Mutating a minibinder against the regulator of nucleoside diphosphate kinase

Target, the regulator of nucleoside diphosphate kinase from Caenispirillum bisanense: MTVATRPPVFVTPEDFRRLYTLAEDAERRTPEVAAYLLDELERAQQVPAADLPPDAVGMGSRVTYRDDATGRERSVTLVFPGEESADAGAVSILTPVGAALFGMRPGAAIDWTTPGGQPRTLTVLAVAPPA

Starting binder: MSEEEFRRLLRAVFEKNKRELEERYRRGEITERAFNVLMRILYELLREGHAEFLRDYAEELEEIYREGGEKERDAKLDLIEDIILHFW

This is the structural model for those sequences.
Amino acid sequence: MTVATRPPVFVTPEDFRRLYTLAEDAERRTPEVAAYLLDELERAQQVPAADLPPDAVGMGSRVTYRDDATGRERSVTLVFPGEESADAGAVSILTPVGAALFGMRPGAAIDWTTPGGQPRTLTVLAVAPPA
Amino acid sequence: MSEEEFRRLLRAVFEKNKRELEERYRRGEITERAFNVLMRILYELLREGHAEFLRDYAEELEEIYREGGEKERDAKLDLIEDIILHFW
């Protein structure tokens, strides 16, 4: 087996329903992100908010990550579509970076390829739960 | 995301980065050549609405990265990372 198994994400039942609907509605416009998110949701464990792991990226989490190629760090807040903010660093769950961050914990990494074809690895350094 | 919300985000990212590039240029942190290339990329973002066009700028971006000082590399990376974060 050549592919590492991702751990299941933890999500409240309310957020599960919202995210599932959003992902289904996005299938025509962003099929790859939608498919990824639907797969994550179908493997997800639904728990009450009090049982969410505090160090795992969830909706509203503040995430600091490092681009391993450049050493640069960036902090974003993961939000629902429509809540984005360029100045505040609020990034939608329905973007490649946003969807990939969902459920990650410090030390976890994602691999991707830039539009220019360069491989990149982003490593999560810190997760803060929503305020 | 509605088309109106998308265009609002696109405009917000555009305005933020335009302001930042203009400030860097005013402070002498980037050359006129780097400023012009990065500004052209930013205006192209408005037309394209997605990050894929960045492949057409790969050589010019590499030149800025390779030949520029630390502040020019930062200006390039700040812009490209914003575009990829929201529109890839």
């Amino acid at each position: 087996m050549t592919v590492a198994t991702r751990p299941p994400v933890f999500v409240t039942p309310e957020d599960f329903r919202r995210l599932y609907t959003l992902a289904e509605d996005a299938e025509r416009r962003t099929p790859e992100v939608a498919a990824y998110l639907l797969d994550e949701l179908e493997r997800a464990q639904q728990v009450p908010a009090a049982d969410l792991p505090p160090d795992a990226v969830g909706m509203g989490s503040r995430v600091t990550y490092r681009d391993d190629a450049t050493g640069r760090e960036r902090s974003v807040t993961l939000v629902f579509p429509g809540e984005e903010s360029a100045d505040a660093g609020a990034v939608s769950i329905l973007t490649p970076v946003g969807a990939a961050l969902f459920g990650m914990r410090p030390g976890a990494a994602i691999d991707w390829t830039t539009p220019g074809g360069q491989p990149r690895t982003l490593t999560v350094l810190a997760v803060a739960p929503p305020a | 995301m509605s088309e109106e919300e998308f265009r609002r985000l696109l405009r917000a990212v555009f305005e933020k980065n335009k302001r930042e590039l203009e400030e860097r240029y005013r402070r002498g942190e980037i050359t006129e050549r780097a400023f012009n290339v990065l500004m052209r990329i930013l205006y192209e973002l408005l037309r394209e609405g997605h990050a894929e066009f960045l492949r057409d700028y790969a050589e010019e971006l590499e030149e800025i990265y390779r030949e520029g000082g630390e502040k020019e590399r930062d200006a390039k990376l700040d812009l490209i990372e914003d575009i990829i974060l929201h529109f890839w």

All structures and binding effects were predicted from computer-generated interfaces, not measured.

1. Swapping p.Val13Ile/p.Asp82Gly into the starting design gave a far weaker predicted binder. Binder Val13 had grazed target Ala86, while Asp82, on the binder's fourth helix, had formed a salt bridge with target Arg74. Glycine has no charge and tends to loosen helices, a plausible cause, but the variant could not be placed reliably on the target.

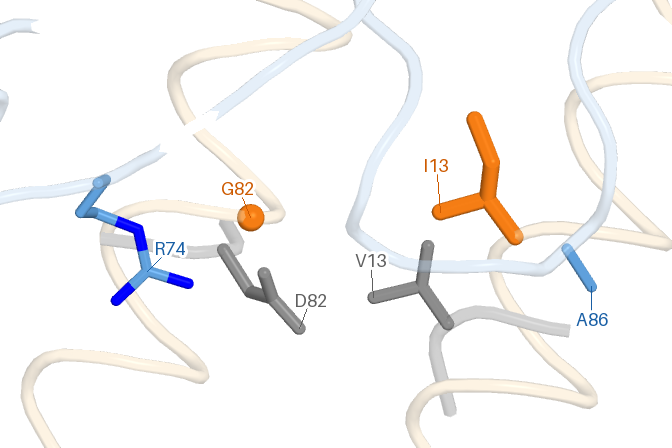
Binder p.Val13Ile/p.Asp82Gly near target Arg74 and Ala86, with old side chains gray, new ones orange and target residues blue. Only one of the repeated predictions is pictured each time, with dashes for its possible hydrogen bonds; only those that persist from model to model count as bonds in the text.

2. The pair p.Asp78Pro/p.Asp82Lys pushed predicted binding sharply downward. The binder's two aspartates had paired with Arg72 and Arg74 on a target strand. No dependable complex emerged, but proline disrupts helices and lysine would repel arginine, so either could have been responsible.

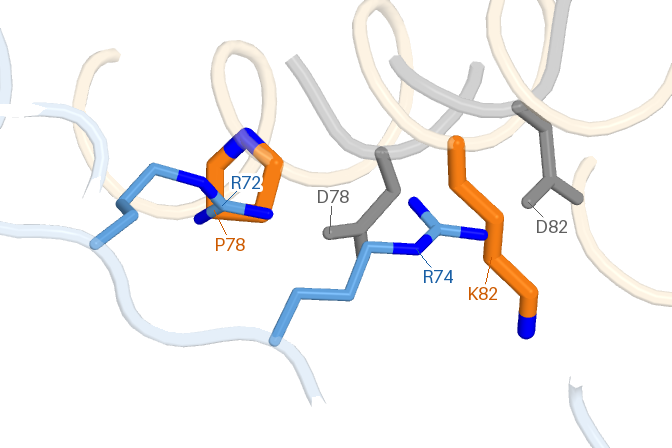
Binder p.Asp78Pro/p.Asp82Lys, overlaid on the earlier pose, near target Arg72 and Arg74.

3. Given p.Asp74Tyr/p.Asp78Glu, the variant was expected to fall far short of the starting design. Both binder aspartates had formed salt bridges with target Arg72. One mutation removed a charge and the other lengthened an acidic side chain, and the binding mode became uncertain.

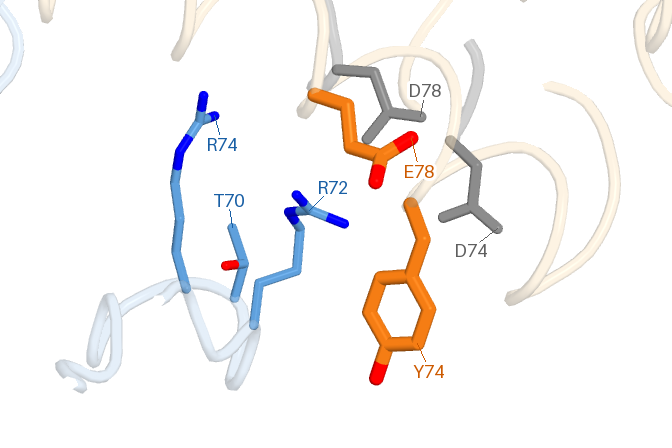
Binder p.Asp74Tyr/p.Asp78Glu near target Thr70, Arg72 and Arg74.

4. With p.Leu77Tyr/p.His86Phe, predicted binding improved. Binder Tyr77 kept leucine's contact with target Arg72 and added Thr70. Binder His86 had rested on target Val91, whereas phenylalanine also covered the loop residues Glu84, Ser85 and Ala86. Broader packing by either ring may have helped, and this variant became the best design so far.

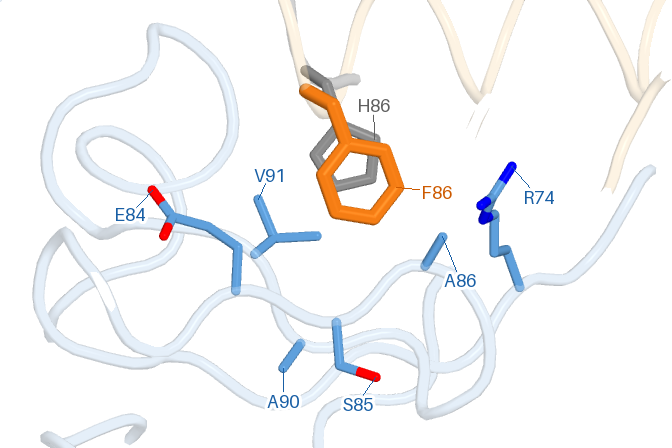
Binder p.His86Phe near target Glu84, Ser85, Ala86 and Val91.

5. The p.Met1Tyr/p.Asp78Glu variant was predicted to bind much less tightly than the best design so far. At the binder's N-terminus, tyrosine kept methionine's contact with target Glu84, hydrogen-bonded to it and reached Pro81 and Gly82. Binder Glu78 still paired with target Arg72, so the contacts did not explain the loss.

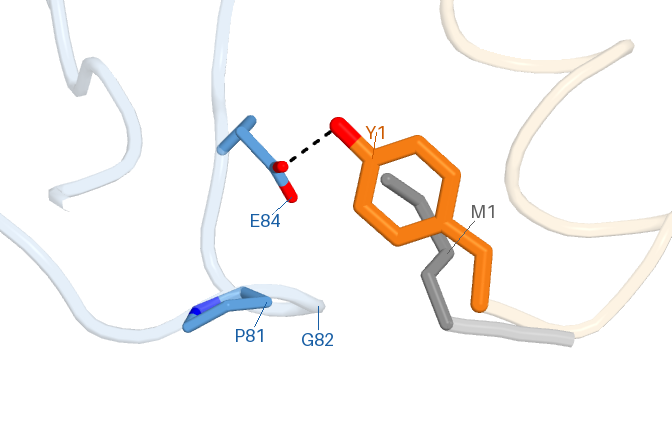
Binder p.Met1Tyr near target Pro81, Gly82 and Glu84.

6. Swapping in p.Leu9Phe/p.Phe86Met left a far weaker predicted binder, with no reliable placement. Leu9, on the binder's first helix, had lain against target Glu84, as had binder Phe86. Extra bulk at one position or a flexible chain replacing the ring at the other may have spoiled the fit.

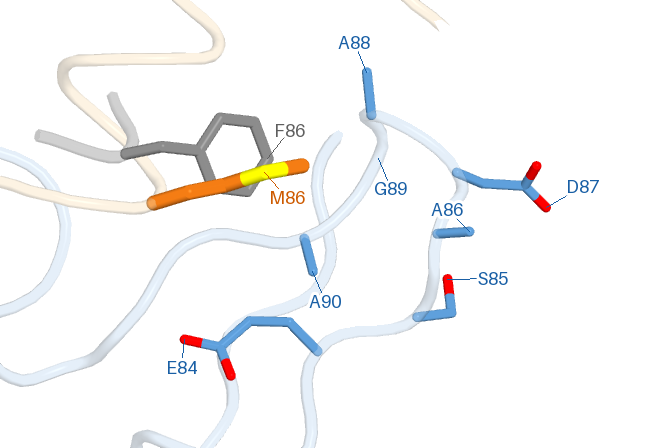
Binder p.Phe86Met near target Glu84, Ser85 and Ala86.

7. The pair p.Asp74Thr/p.Phe86Leu drove predicted binding steeply down, leaving the arrangement unresolved. Threonine lacked the charge that had paired binder Asp74 with target Arg72. Leucine was hydrophobic, but lacked the flat face that binder Phe86 had laid on the target loop.

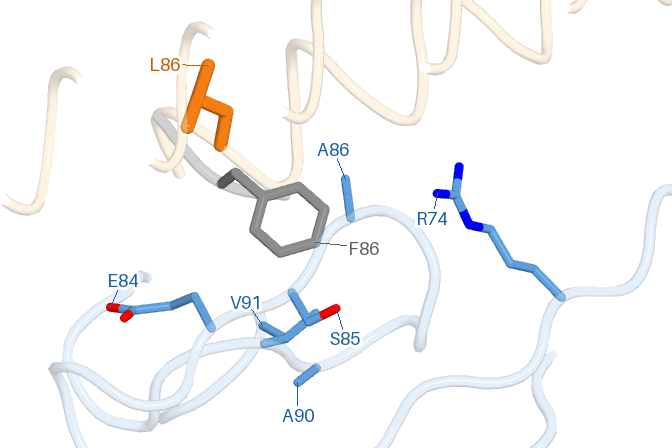
Binder p.Phe86Leu near target Glu84, Ser85, Ala86 and Val91.

8. Given p.Arg55Asn/p.Phe86Ile, the variant was expected to fall short of the best design so far. On the binder's third helix, Asn55 hydrogen-bonded to the backbone of target Pro115, which arginine had only brushed. Binder Ile86, however, kept only target Ala86 among its partners. Other contacts shifted too: binder Glu81 traded target Arg72 for Tyr65 and Arg120, and binder Arg19 lost its salt bridge to target Asp87. The smaller side chain at 86 may have let the binder slide.

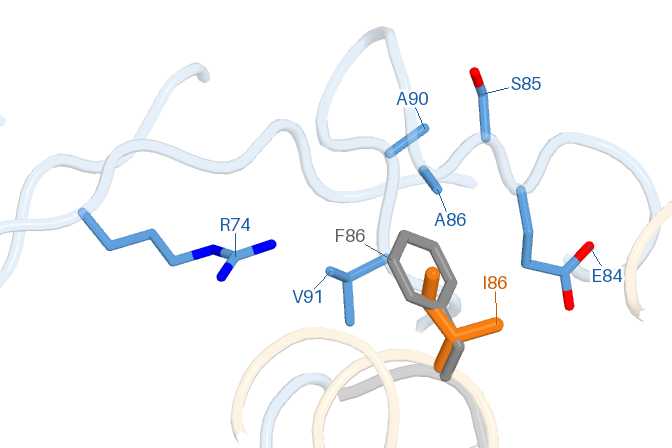
Binder p.Phe86Ile near target Glu84, Ser85, Ala86 and Val91.

9. With p.Ala51Lys/p.Asp74Lys, predicted binding worsened greatly. Binder Ala51 had skimmed target Pro115, and lysine found no lasting partner there. Binder Lys74 put a positive charge beside target Arg72, replacing a salt bridge with repulsion, which seemed the likelier cause.

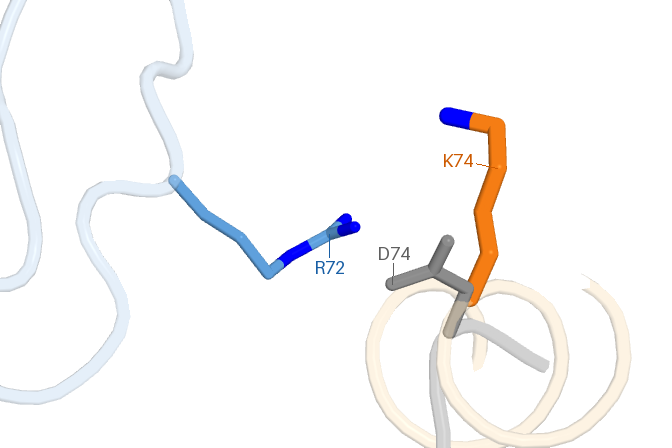
Binder p.Asp74Lys near target Arg72.

10. The p.Arg55Ile/p.Asp74Glu variant was predicted to bind about as tightly as the best design so far, and was not kept. Binder Ile55 settled against target Gly116, while binder Glu74 only grazed target Arg72. The new packing may have offset the lost salt bridge, or a nearby negative charge may have been enough.

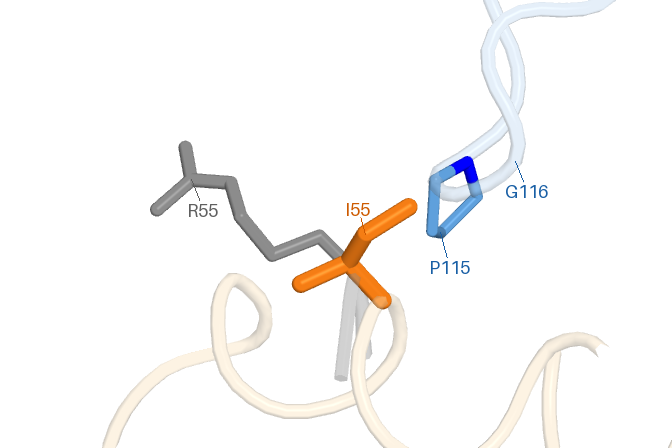
Binder p.Arg55Ile near target Pro115 and Gly116.

11. Swapping in p.Lys16Gln/p.Trp88Phe produced a much weaker predicted binder that could not be positioned with confidence. Binder Lys16 had leaned on target Ala86, close to the like charge of target Arg74. The binder's terminal Trp88 had rested on target Pro96, Trp112 and Pip115's ring. Removing a possible repulsion while shrinking the aromatic side chain gave no clear account of the loss.

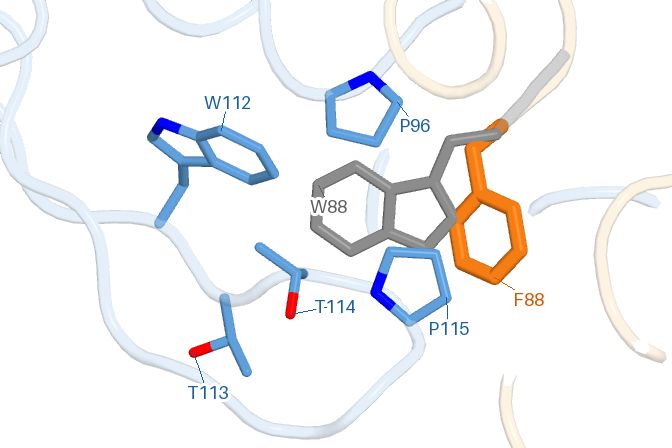
Binder p.Trp88Phe near target Pro96, Trp112 and Pro115.

12. The pair p.Tyr77Phe/p.Trp88Tyr pushed predicted binding upward. Binder Phe77 retained target Thr70 and Arg72 without a hydroxyl. Binder Tyr88 kept target Pro96, Trp112 and Pro115, added Thr114 and hydrogen-bonded to the backbone of Thr113. Aromatic rings stack well against proline and tryptophan, and a single ring may have fitted more neatly, although neither mutation was tested alone. This became the best design so far.

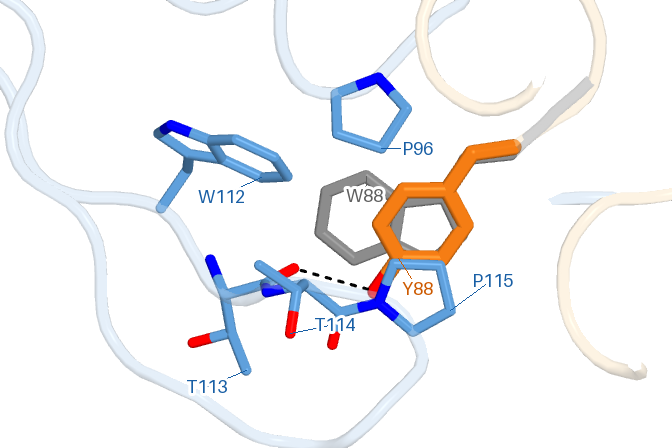
Binder p.Trp88Tyr near target Pro96, Trp112, Thr113, Thr114 and Pro115.

13. Given p.Glu81Asp/p.Phe86Met, the variant was expected to fall far below the best design so far. Binder Glu81 had bridged target Arg72 and Arg74, and aspartate may have been too short to reach both. Methionine again removed the ring at binder position 86, and no trustworthy complex formed to show which mattered.

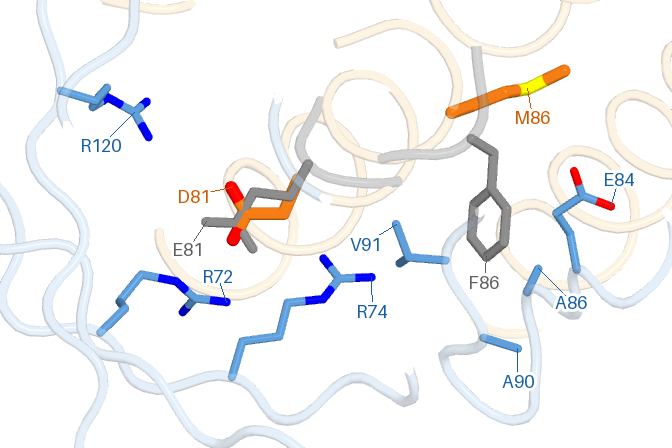
Binder p.Glu81Asp/p.Phe86Met near target Arg72, Arg74, Glu84 and Val91.

14. With p.Glu5Asp/p.Phe86Tyr, predicted binding held roughly level, and the best design so far stayed. Binder position 5 lost a faint contact with target Gly82. Binder Tyr86 lay on target Glu84, Ala86, Ala90 and Val91 and hydrogen-bonded to the backbones of Ser85 and Ala90. The six-membered ring appeared to matter more than these added bonds.

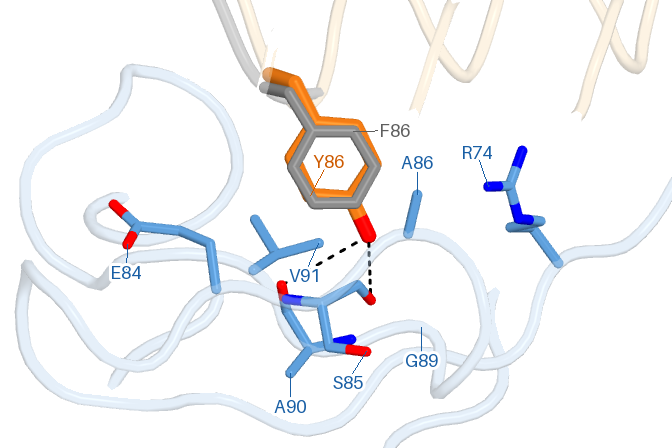
Binder p.Phe86Tyr near target Glu84, Ser85, Ala86, Ala90 and Val91.

15. The p.Phe77Leu/p.Phe86His variant, which restored two starting residues, was predicted to bind less tightly than the best design so far. Binder Leu77 kept target Thr70 and Arg72, but binder His86 retained only target Val91. That pointed to lost loop packing at 86, although binder Glu81 also came near the like charge of target Asp67.

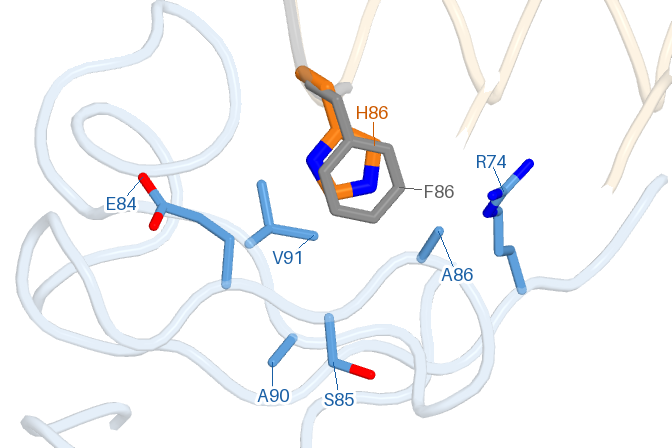
Binder p.Phe86His near target Glu84, Ser85, Ala86 and Val91.

16. Swapping in p.Asp78Ser/p.Asp82Ser made a far weaker predicted binder with no settled binding mode. Serine is polar but neutral, so it could not replace the salt bridges to target Arg72 and Arg74. The result suggested that at least one of these binder charges was important.

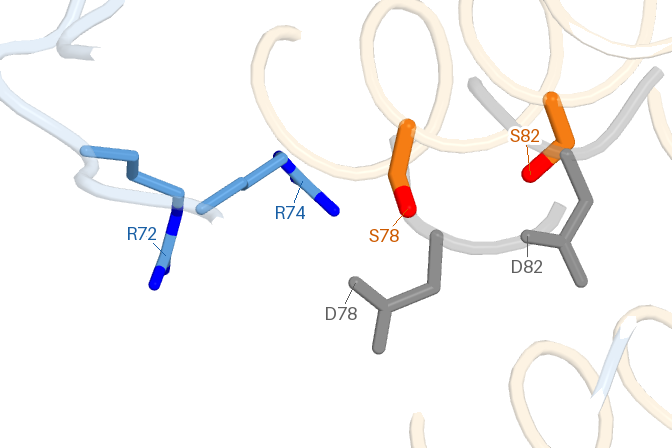
Binder p.Asp78Ser/p.Asp82Ser near target Arg72 and Arg74.

17. The pair p.Phe86Ile/p.Tyr88Ile sent predicted binding sharply downward, and the placement was doubtful. The binder lost the rings that had covered the target's Glu84 to Ala86 loop and its patch around Trp112. Branched isoleucine was probably a poor substitute for a flat surface at one or both sites.

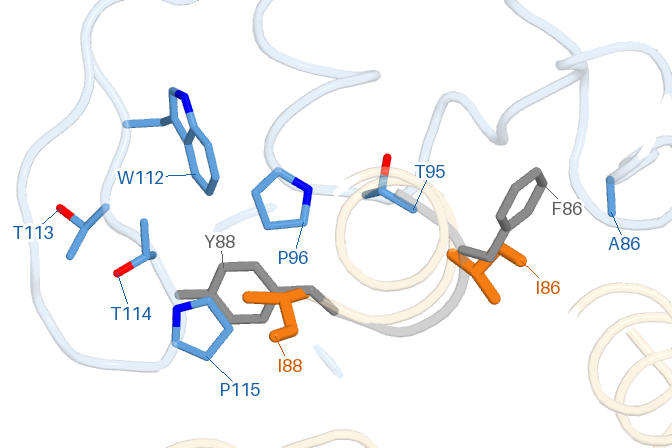
Binder p.Phe86Ile/p.Tyr88Ile, overlaid on the earlier pose, near target Ala86, Pro96, Trp112 and Pro115.

18. Given p.Leu9Tyr/p.Leu85Phe, the variant was expected to fall well short of the best design so far, by a large margin. Binder Leu9 had touched target Glu84, and binder Leu85 had nestled among target Arg74, Val91 and Val97. Larger rings may have crowded either site, but the model was too uncertain to tell.

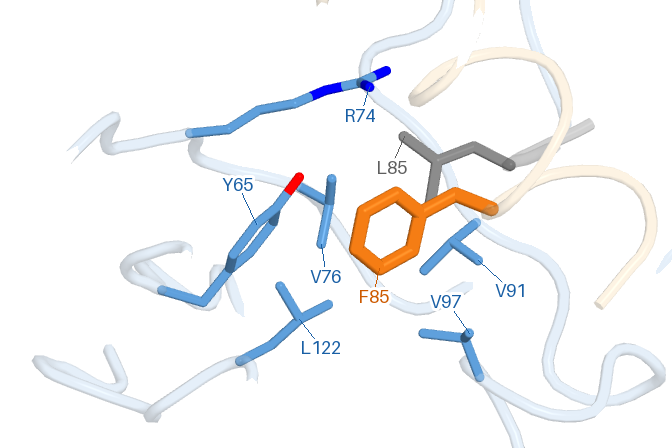
Binder p.Leu85Phe near target Arg74, Val91 and Val97.

19. With p.Met1Glu/p.Tyr88Phe, predicted binding stayed about the same, and the variant was not kept. Binder position 1 lost slight contacts with target Gly82 and Glu84. Binder Phe88 gave up the hydrogen bond to target Thr113 but kept Pro96, Trp112, Thr114 and Pro115. The bond thus seemed dispensable, and the loss in variant 11 more likely arose from p.Lys16Gln or the different background.

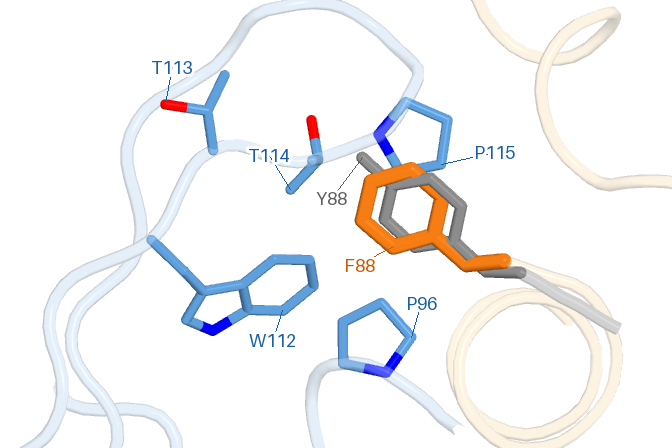
Binder p.Tyr88Phe near target Pro96, Trp112, Thr114 and Pro115.

The best design overall was variant 12, carrying p.Leu77Phe/p.His86Phe/p.Trp88Tyr relative to the start. It was predicted to bind far better than the starting design, through a confidently modelled interface.

Final binder: MSEEEFRRLLRAVFEKNKRELEERYRRGEITERAFNVLMRILYELLREGHAEFLRDYAEELEEIYREGGEKERDAKFDLIEDIILFFY

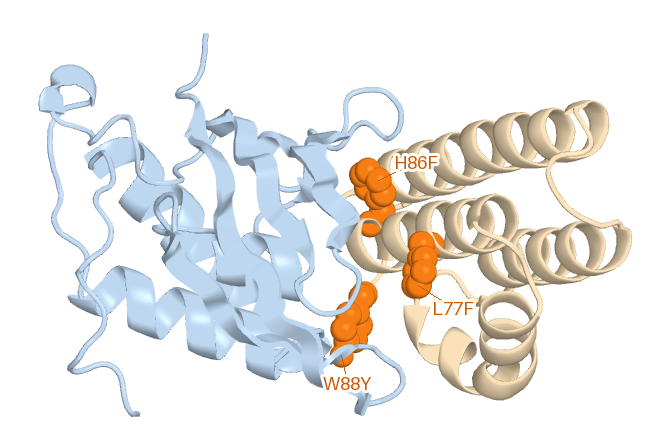
The final complex, with the target pale blue, the binder pale orange and side chains that differ from the start as orange spheres.

The predictions favored an interface carried by the binder's fourth helix and C-terminus, with acidic side chains facing target Arg72 and Arg74. On the binder, these were Asp78, Glu81 and Asp82, along with aspartate or glutamate at 74. Beside them, the favored packing came from Phe77 on target Thr70 and Arg72, Ile84 on target Trp112 and Pro115, and Leu85 against target Val91 and Val97. Binder position 86 did best with phenylalanine or tyrosine over the target's Glu84 to Ala86 loop, as did position 88 against target Pro96, Trp112 and Pro115.

The predictions disfavored neutralizing or reversing the binder's acidic residues, changing side-chain length at 78 or 81, placing aliphatic residues at 86 or 88, returning to histidine at 86, and enlarging Leu9 or Leu85. Extra hydrogen bonds brought no dependable gain. Because mutations always came in pairs, each preference for a single position remained an inference.